Redesigning a minibinder against a bacterial PIN domain protein

This site posed a problem of mixed chemistry: hydrophobic side chains lay among acidic, basic and neutral polar groups, and a binder had to cover the former without stranding the latter. The target was a bacterial PIN domain-containing protein, and the binder a helical chain of 77 residues. Every structure here was computed, and every outcome came from comparing modelled interfaces, with nothing measured.

Target sequence: MKAVLLDSDIILDAMSDRIPFSDDAIRILNLCERREIHGLTTPVILSNLYYILRRLGMKHTHILDHFRNLLTNILFDIVEIDKKSILEAIDSDFSDFEDAIQNYSAEQHPEISIIITRNTKDYKESNIAVMSPKEFLNSLM

Starting binder: MTKLEKLAALVETYRAATENDERKHGWFNYKMFADGLKDEAAGDPELSARVEEIDAEFAVVYRAKKAEQAREEAARQ

Predicted starting complex, target first:
Amino acid sequence: MKAVLLDSDIILDAMSDRIPFSDDAIRILNLCERREIHGLTTPVILSNLYYILRRLGMKHTHILDHFRNLLTNILFDIVEIDKKSILEAIDSDFSDFEDAIQNYSAEQHPEISIIITRNTKDYKESNIAVMSPKEFLNSLM
Amino acid sequence: MTKLEKLAALVETYRAATENDERKHGWFNYKMFADGLKDEAAGDPELSARVEEIDAEFAVVYRAKKAEQAREEAARQ
């Protein structure tokens, strides 16, 4: 069973009707819900999603309902962020600090082998596989 | 309630949405359920055809909702 880190853009594409990206995102989330893959995200990604969804006009209580559904029915788990992974992010060549935190927390996780993101170049420093949604879905064929 | 009846009900819930918040909520709920049902219907031509009929109706509702959203945005100018 593959365990994957879902970048925020995947979850956002599904939740905010971003055509043409939403179909692949929905497909990946359904694979997670059916436990055909183990989907994980980070507390930082959830925090960022909350603020983006508020700016897009979603109400506080509806965002939290979506997060409850995501955590109870779709995602396998949340990746813990610890001091070690933050220090690795600080010392890294990543240009975006939050991306570095996500990356090193995923690399430290015993089961995550793939980061799924539409911006694979953002994770070029990663030591684990980085795939677009399309690339990932094709790899399951 | 059958899965086809549930899918149709999700179209009606989406049709009734008037705020952007409700539209996004309805969009996501419909799309997740439809994707799962299409996967289950693979290999069943009759079920697949029924799902595609409902999905075509959803697409019409979606286009209407986007037109409403555009009018609301223009009115705020």

The binder's second helix supplied most of the starting interface, with help from Y62 and K66 on its third. Each variant was made from the working design, meaning the best so far, and compared with it. Replacements always refer to the binder.

In the starting binder, K24->L, H25->K, F28->Y and K31->Q were predicted to reduce binding sharply. F28 had lain against the target's A14, M15, I26, L29 and H66, while K31 paired with its D23. The variant had no reliable placement. A hydroxyl on that largely nonpolar patch may have been costly, but the replacements could not be separated.

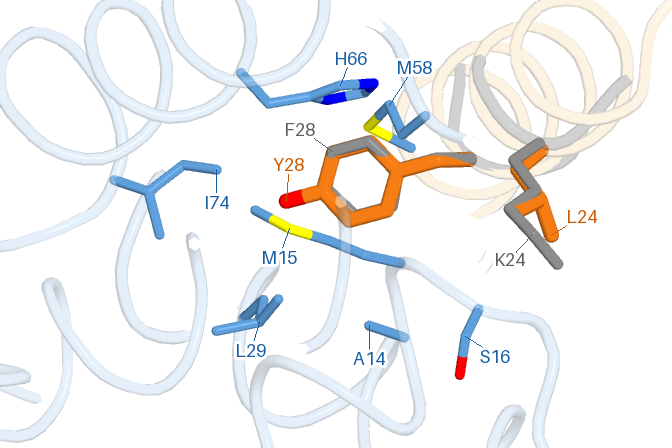
F28->Y and K24->L near the target's A14, M15, L29 and M58, with old side chains in gray, new ones in orange and target residues in blue. In every panel, a dashed line is a polar contact in that particular model; a bond that most other predictions lack is treated as absent in the text.

D21->E, H25->M, Y62->E and K66->L rendered the binder far less potent in the prediction, with no trustworthy pose. The original residues had hydrogen bonded to the target's H62, H66 and D17, and K66 formed a salt bridge with D17. Putting an acid at 62 while removing that lysine plausibly repelled the aspartate.

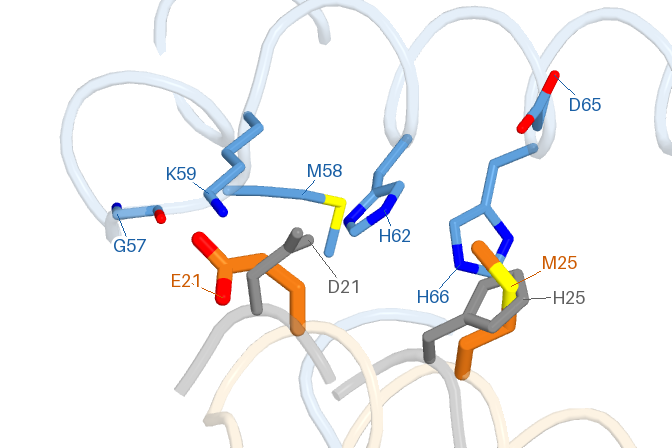
D21->E and H25->M near the target's M58, K59, H62 and H66.

The form with W27->R, D35->E, D39->Y and K66->E performed on a par with the working design in the model. E66 left the interface, but R27 and K31 of the binder now paired with the target's D17, perhaps compensating. Positions 35 and 39 lost their salt bridges, while Y39 hydrogen bonded to the target's E36.

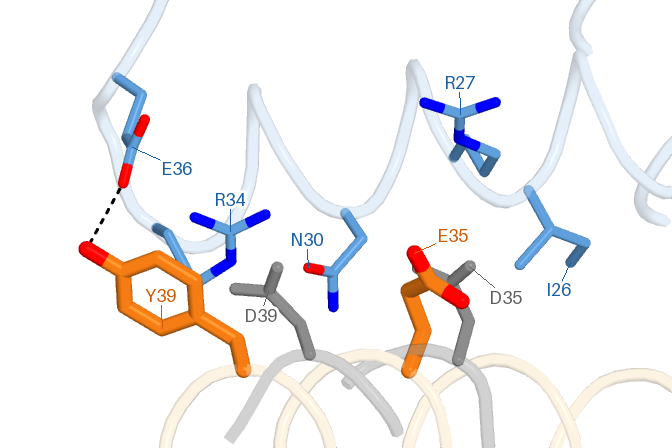
D35->E and D39->Y near the target's I26, R27, N30, R34 and E36.

After D21->P, H25->F, F28->P and K31->R, the binder was predicted to hold on far more loosely, and could not be placed with confidence. Proline lacks a backbone amide hydrogen, so it probably disrupted the main binding helix, besides removing the ring at 28.

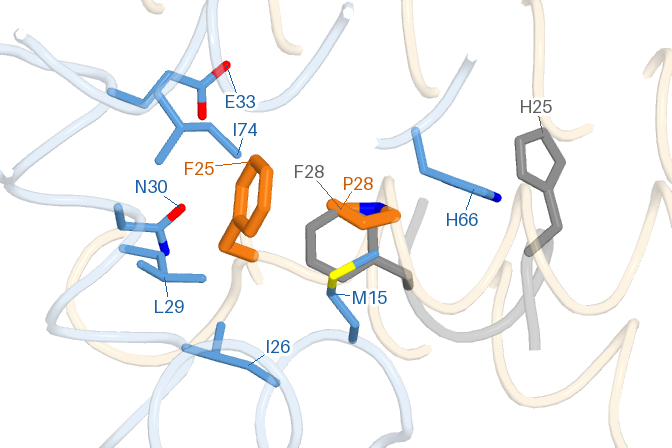
F28->P and H25->F near the target's M15, I26, L29 and H66.

The modelled grip of the D35->E variant neither tightened nor loosened. The longer acid still lay against the target's I26, R27 and N30 and kept the salt bridge to R27, although the hydrogen bond to N30 disappeared.

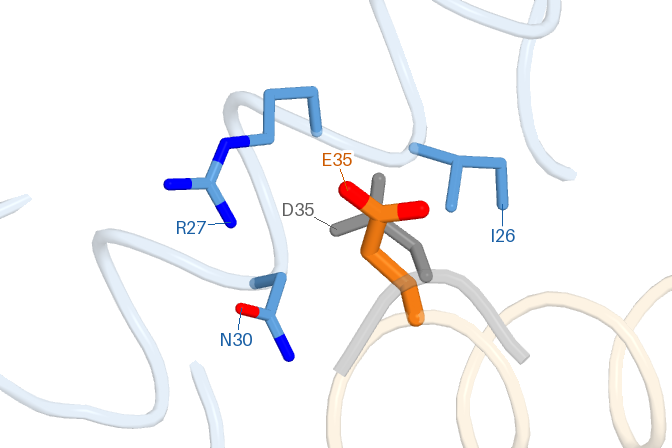
D35->E beside the target's I26, R27 and N30.

K24->F, F28->K, K31->Y and K66->Y likely made a far looser binder, for which no dependable pose emerged. They removed the lysines paired with the target's D23 and D17 and put a charge where phenylalanine had covered hydrophobic surface. Either could have contributed.

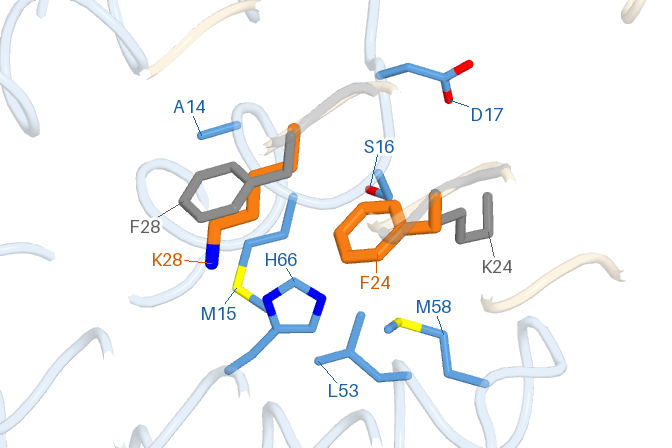
F28->K and K24->F, laid onto the earlier design's pose, near the target's A14, M15, M58 and H66.

In this binder, G36->S did not alter predicted binding. Glycine and serine both only grazed the target's N30 and R34, and a new hydrogen bond from the binder's N20 to the target's L56 backbone brought no evident gain. The starting sequence remained the working design.

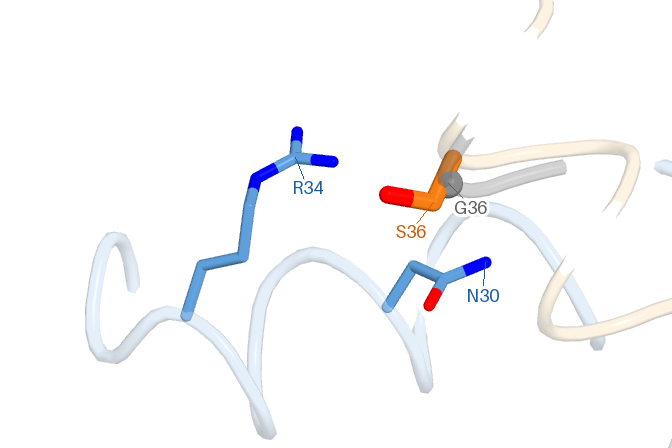
G36->S beside the target's N30 and R34.

E19->D, K24->Q, H25->F and D39->N rendered the binder far more potent in the prediction, and this variant became the working design. Histidine 25 had contacted the target's H66, whereas phenylalanine spread across H62, D65 and H66. N39 gave up salt bridges to the target's R27 and R34 but escaped the like charge of its E36. Q24 only brushed the surface around the target's M58, and position 19 made no lasting contact either way. Broader ring packing and less repulsion were plausible reasons, though no replacement was tested alone.

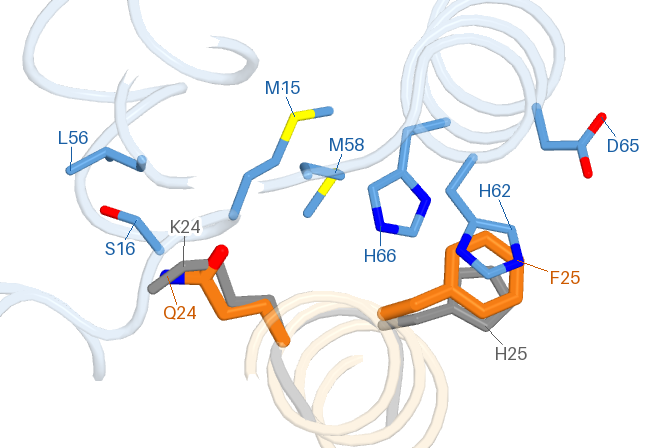
K24->Q and H25->F near the target's L56, M58, H62, D65 and H66.

The form with W27->R, K31->R, D35->E and K66->R performed worse than the new working design in the model. The arginines all formed salt bridges, to the target's D17 or D23. However, tryptophan's packing on the target's S22 and I26 was lost, E35 did not pair with the target's R27, and F25 slipped off its H62. Exposed ion pairs may have been poor payment for ring packing.

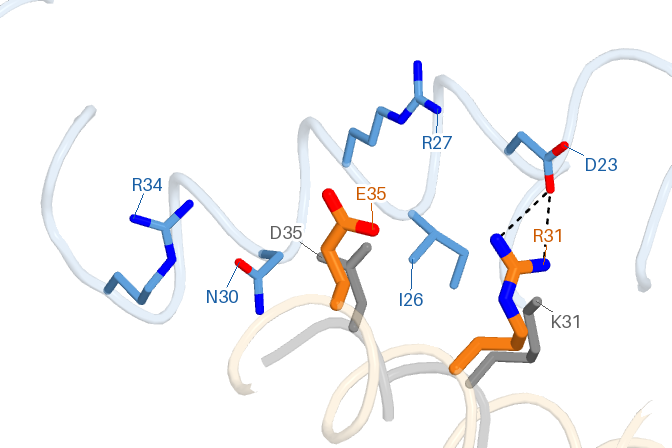
D35->E and K31->R near the target's D23, I26, R27 and N30.

After D21->F, F28->K, D35->E and N39->A, the predicted hold was far looser, with no convincing pose. D21 had hydrogen bonded to the target's H62 and K59 backbone, which a phenylalanine side chain cannot do, and lysine again displaced the ring at 28.

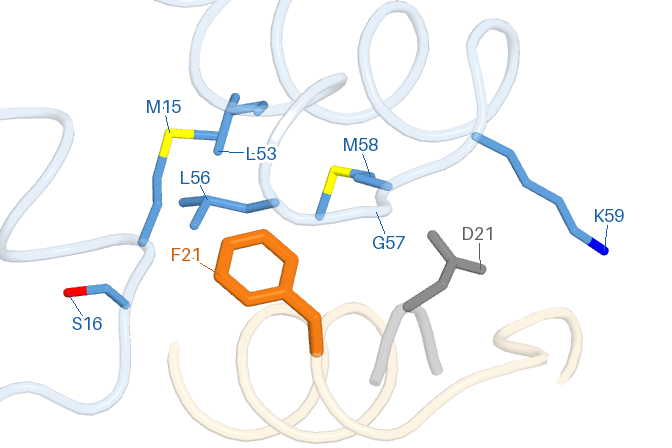
D21->F near the target's L56, G57, M58 and K59.

The modelled grip of the variant with N20->V, F28->I, D35->Q and N39->D loosened. Isoleucine kept the target's A14 and M15 but missed I26, L29 and H66, suggesting that this position needed reach as well as hydrophobicity. V20 traded a hydrogen bond to the target's L56 backbone for packing on G57, Q35 lost the salt bridge to R27, and D39 gained one to R34.

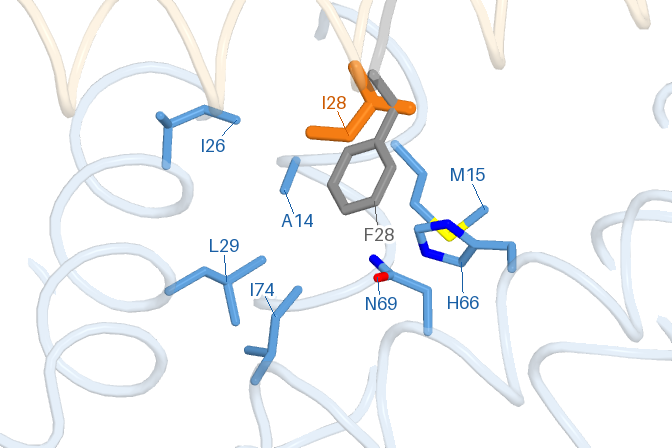
F28->I near the target's A14, M15, I26, L29 and H66.

M32->V likely made a far looser binder. Methionine had packed against the target's I26, L29, N30 and I74, while valine hardly reached that surface, and the binder's D35 also lost its salt bridge. As a lone replacement, this pointed clearly to position 32. Valine was probably too short, and its branching also suits helices less well.

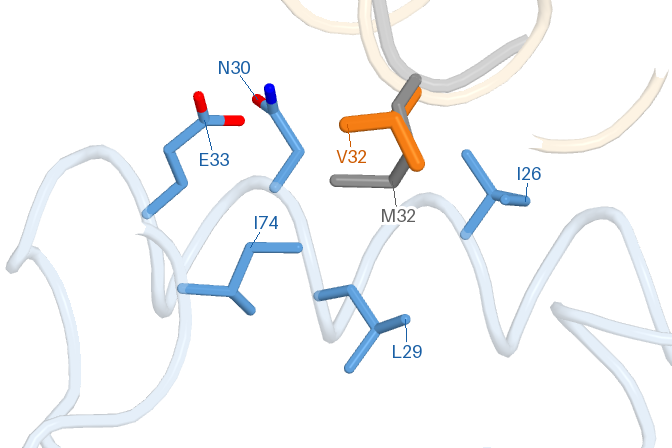
M32->V near the target's I26, L29, N30 and I74.

In this binder, D35->Y left predicted binding about the same. Tyrosine still covered the target's I26, R27 and N30, with a hydrogen bond to R27 in place of the salt bridge, so a negative charge seemed dispensable here.

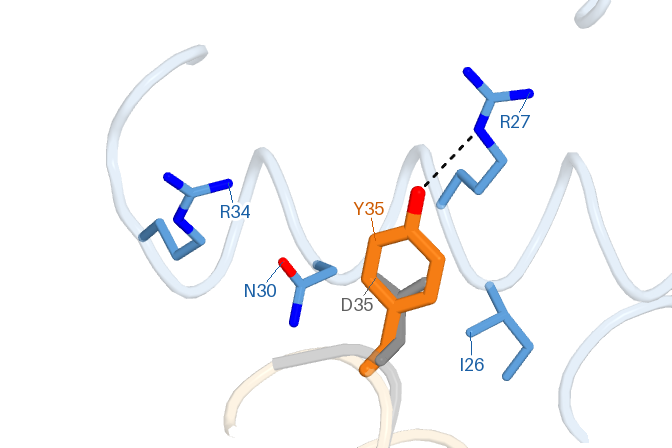
D35->Y beside the target's I26, R27, N30 and R34.

D35->E rendered the binder more potent in the prediction, and was carried into the working design. Glutamate packed on the target's I26 and N30, and the binder's N39 took over hydrogen bonding to N30. Yet the salt bridges to the target's R27 and D23 vanished, so the contacts did not readily explain the gain. The same replacement had been neutral in the starting binder, so its value apparently depended on its neighbours.

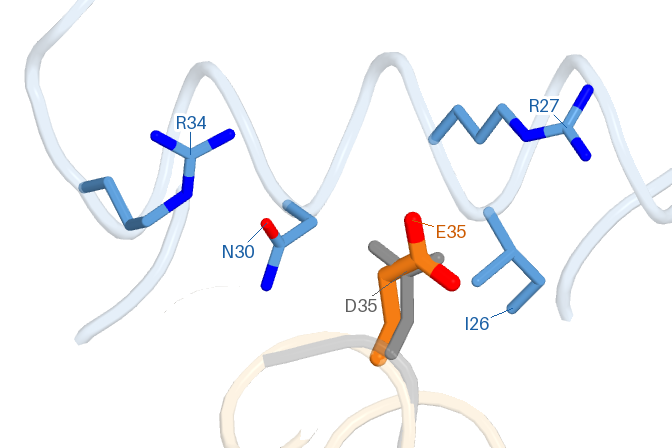
D35->E beside the target's I26, R27, N30 and R34.

The form with Q24->L, W27->F, F28->Y and N39->D performed worse than this working design in the model. L24 added packing but lost glutamine's hydrogen bond to the target's L56 backbone. F27 shifted from the target's I26 toward S16 and I19, and Y28 no longer touched L29. D39 regained salt bridges to the target's R27 and R34, which did not rescue the combination.

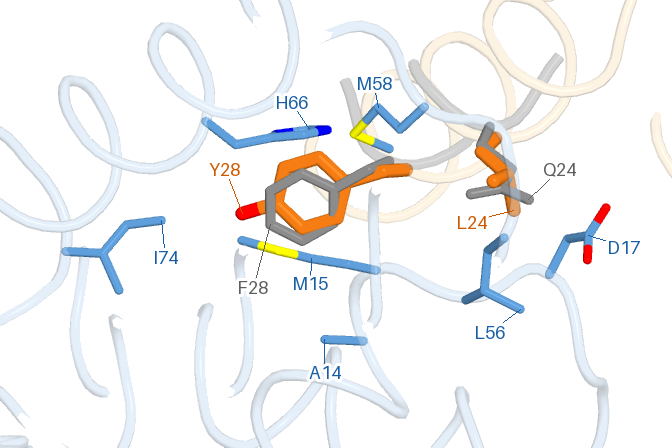
F28->Y and Q24->L near the target's A14, M15, L56, M58 and H66.

After N20->R, the binder was predicted to hold on more loosely. Asparagine had no persistent contact in this working design, whereas arginine hydrogen bonded to the target's L56 backbone, and salt bridges appeared elsewhere. The contacts left the loss unexplained.

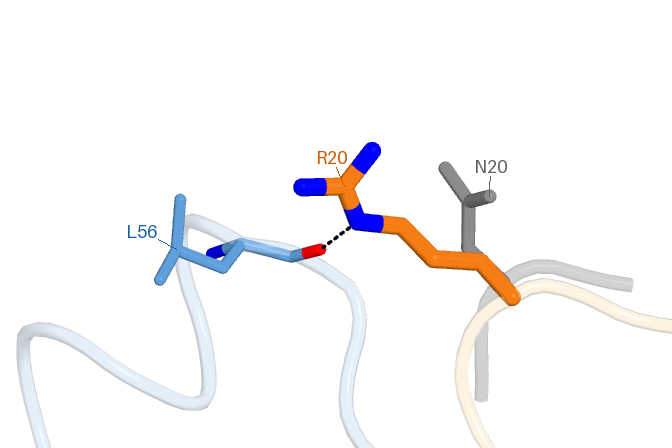
N20->R beside the target's L56.

The modelled grip of the variant with F25->P, M32->Y, E35->L and Y62->L loosened drastically, leaving no credible pose. Proline in the helix and a rigid ring in methionine's place were both suspects, and leucine could not reproduce Y62's hydrogen bond to the target's D17.

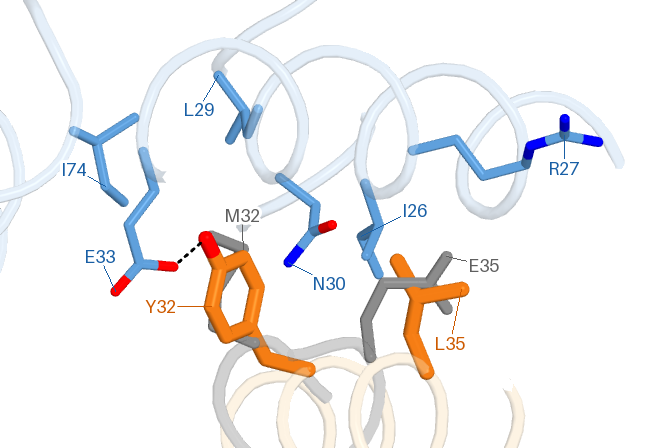
M32->Y and E35->L near the target's I26, L29, N30 and I74.

W27->Y likely made the binder neither tighter nor looser. Tyrosine stayed against the target's D17 and S22, losing I26 but hydrogen bonding to S22, apparently an even trade. Tryptophan was retained.

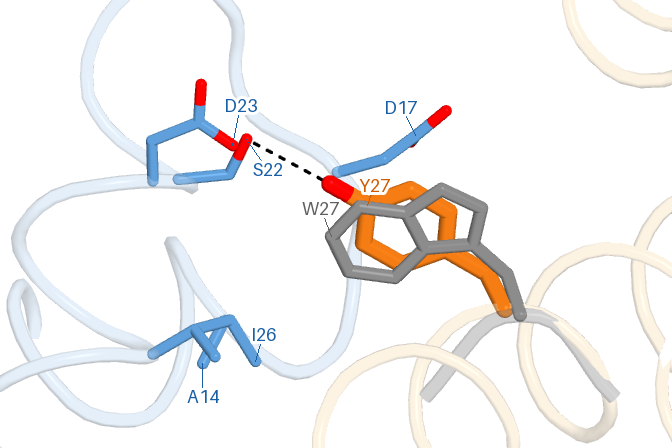
W27->Y near the target's D17, S22, D23 and I26.

In this binder, N29->Q reduced predicted binding. Asparagine had only skimmed the target's H66 and glutamine made no steady contact, so the contacts offered little explanation.

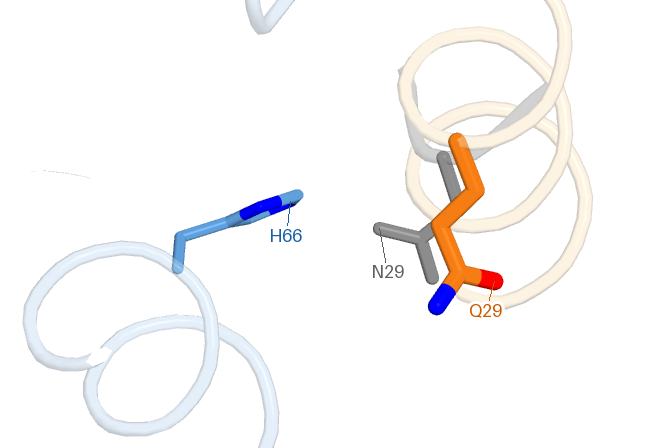
N29->Q beside the target's H66.

The best design overall carried E19->D, K24->Q, H25->F, D35->E and D39->N. It had a confidently modelled interface and was predicted to bind far better than the start.

Final binder: MTKLEKLAALVETYRAATDNDERQFGWFNYKMFAEGLKNEAAGDPELSARVEEIDAEFAVVYRAKKAEQAREEAARQ

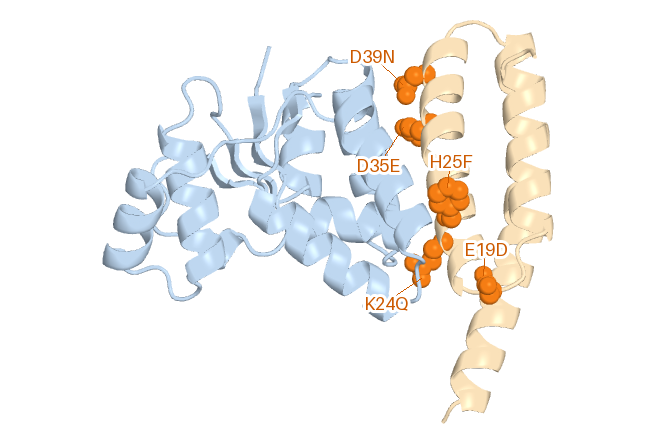
The whole final complex, with the target in pale blue, the binder in pale orange and the side chains that differ from the start as orange spheres.

For this target, the predictions favored a hydrophobic stripe along the binder's second helix: a long, flexible M32 on the target's I26, L29 and I74, F28 across its A14, M15, I26, L29 and H66, and F25 on its H62, D65 and H66. The evidence was most direct for M32, since positions 25 and 28 changed only in combinations. Position 27 accepted tryptophan or tyrosine.

Around that stripe, the favored design used D21 to hydrogen bond to the target's K59 backbone and H62, Q24 for the L56 backbone, N39 for N30, and Y62 and K66 for D17. Position 35 was tolerant, with glutamate preferred in the later background. The predictions argued against prolines in the binding helix, a short branched residue at 32, departures from phenylalanine at 28, arginine at 20 and glutamine at 29, and extra salt bridges were no guarantee of improvement.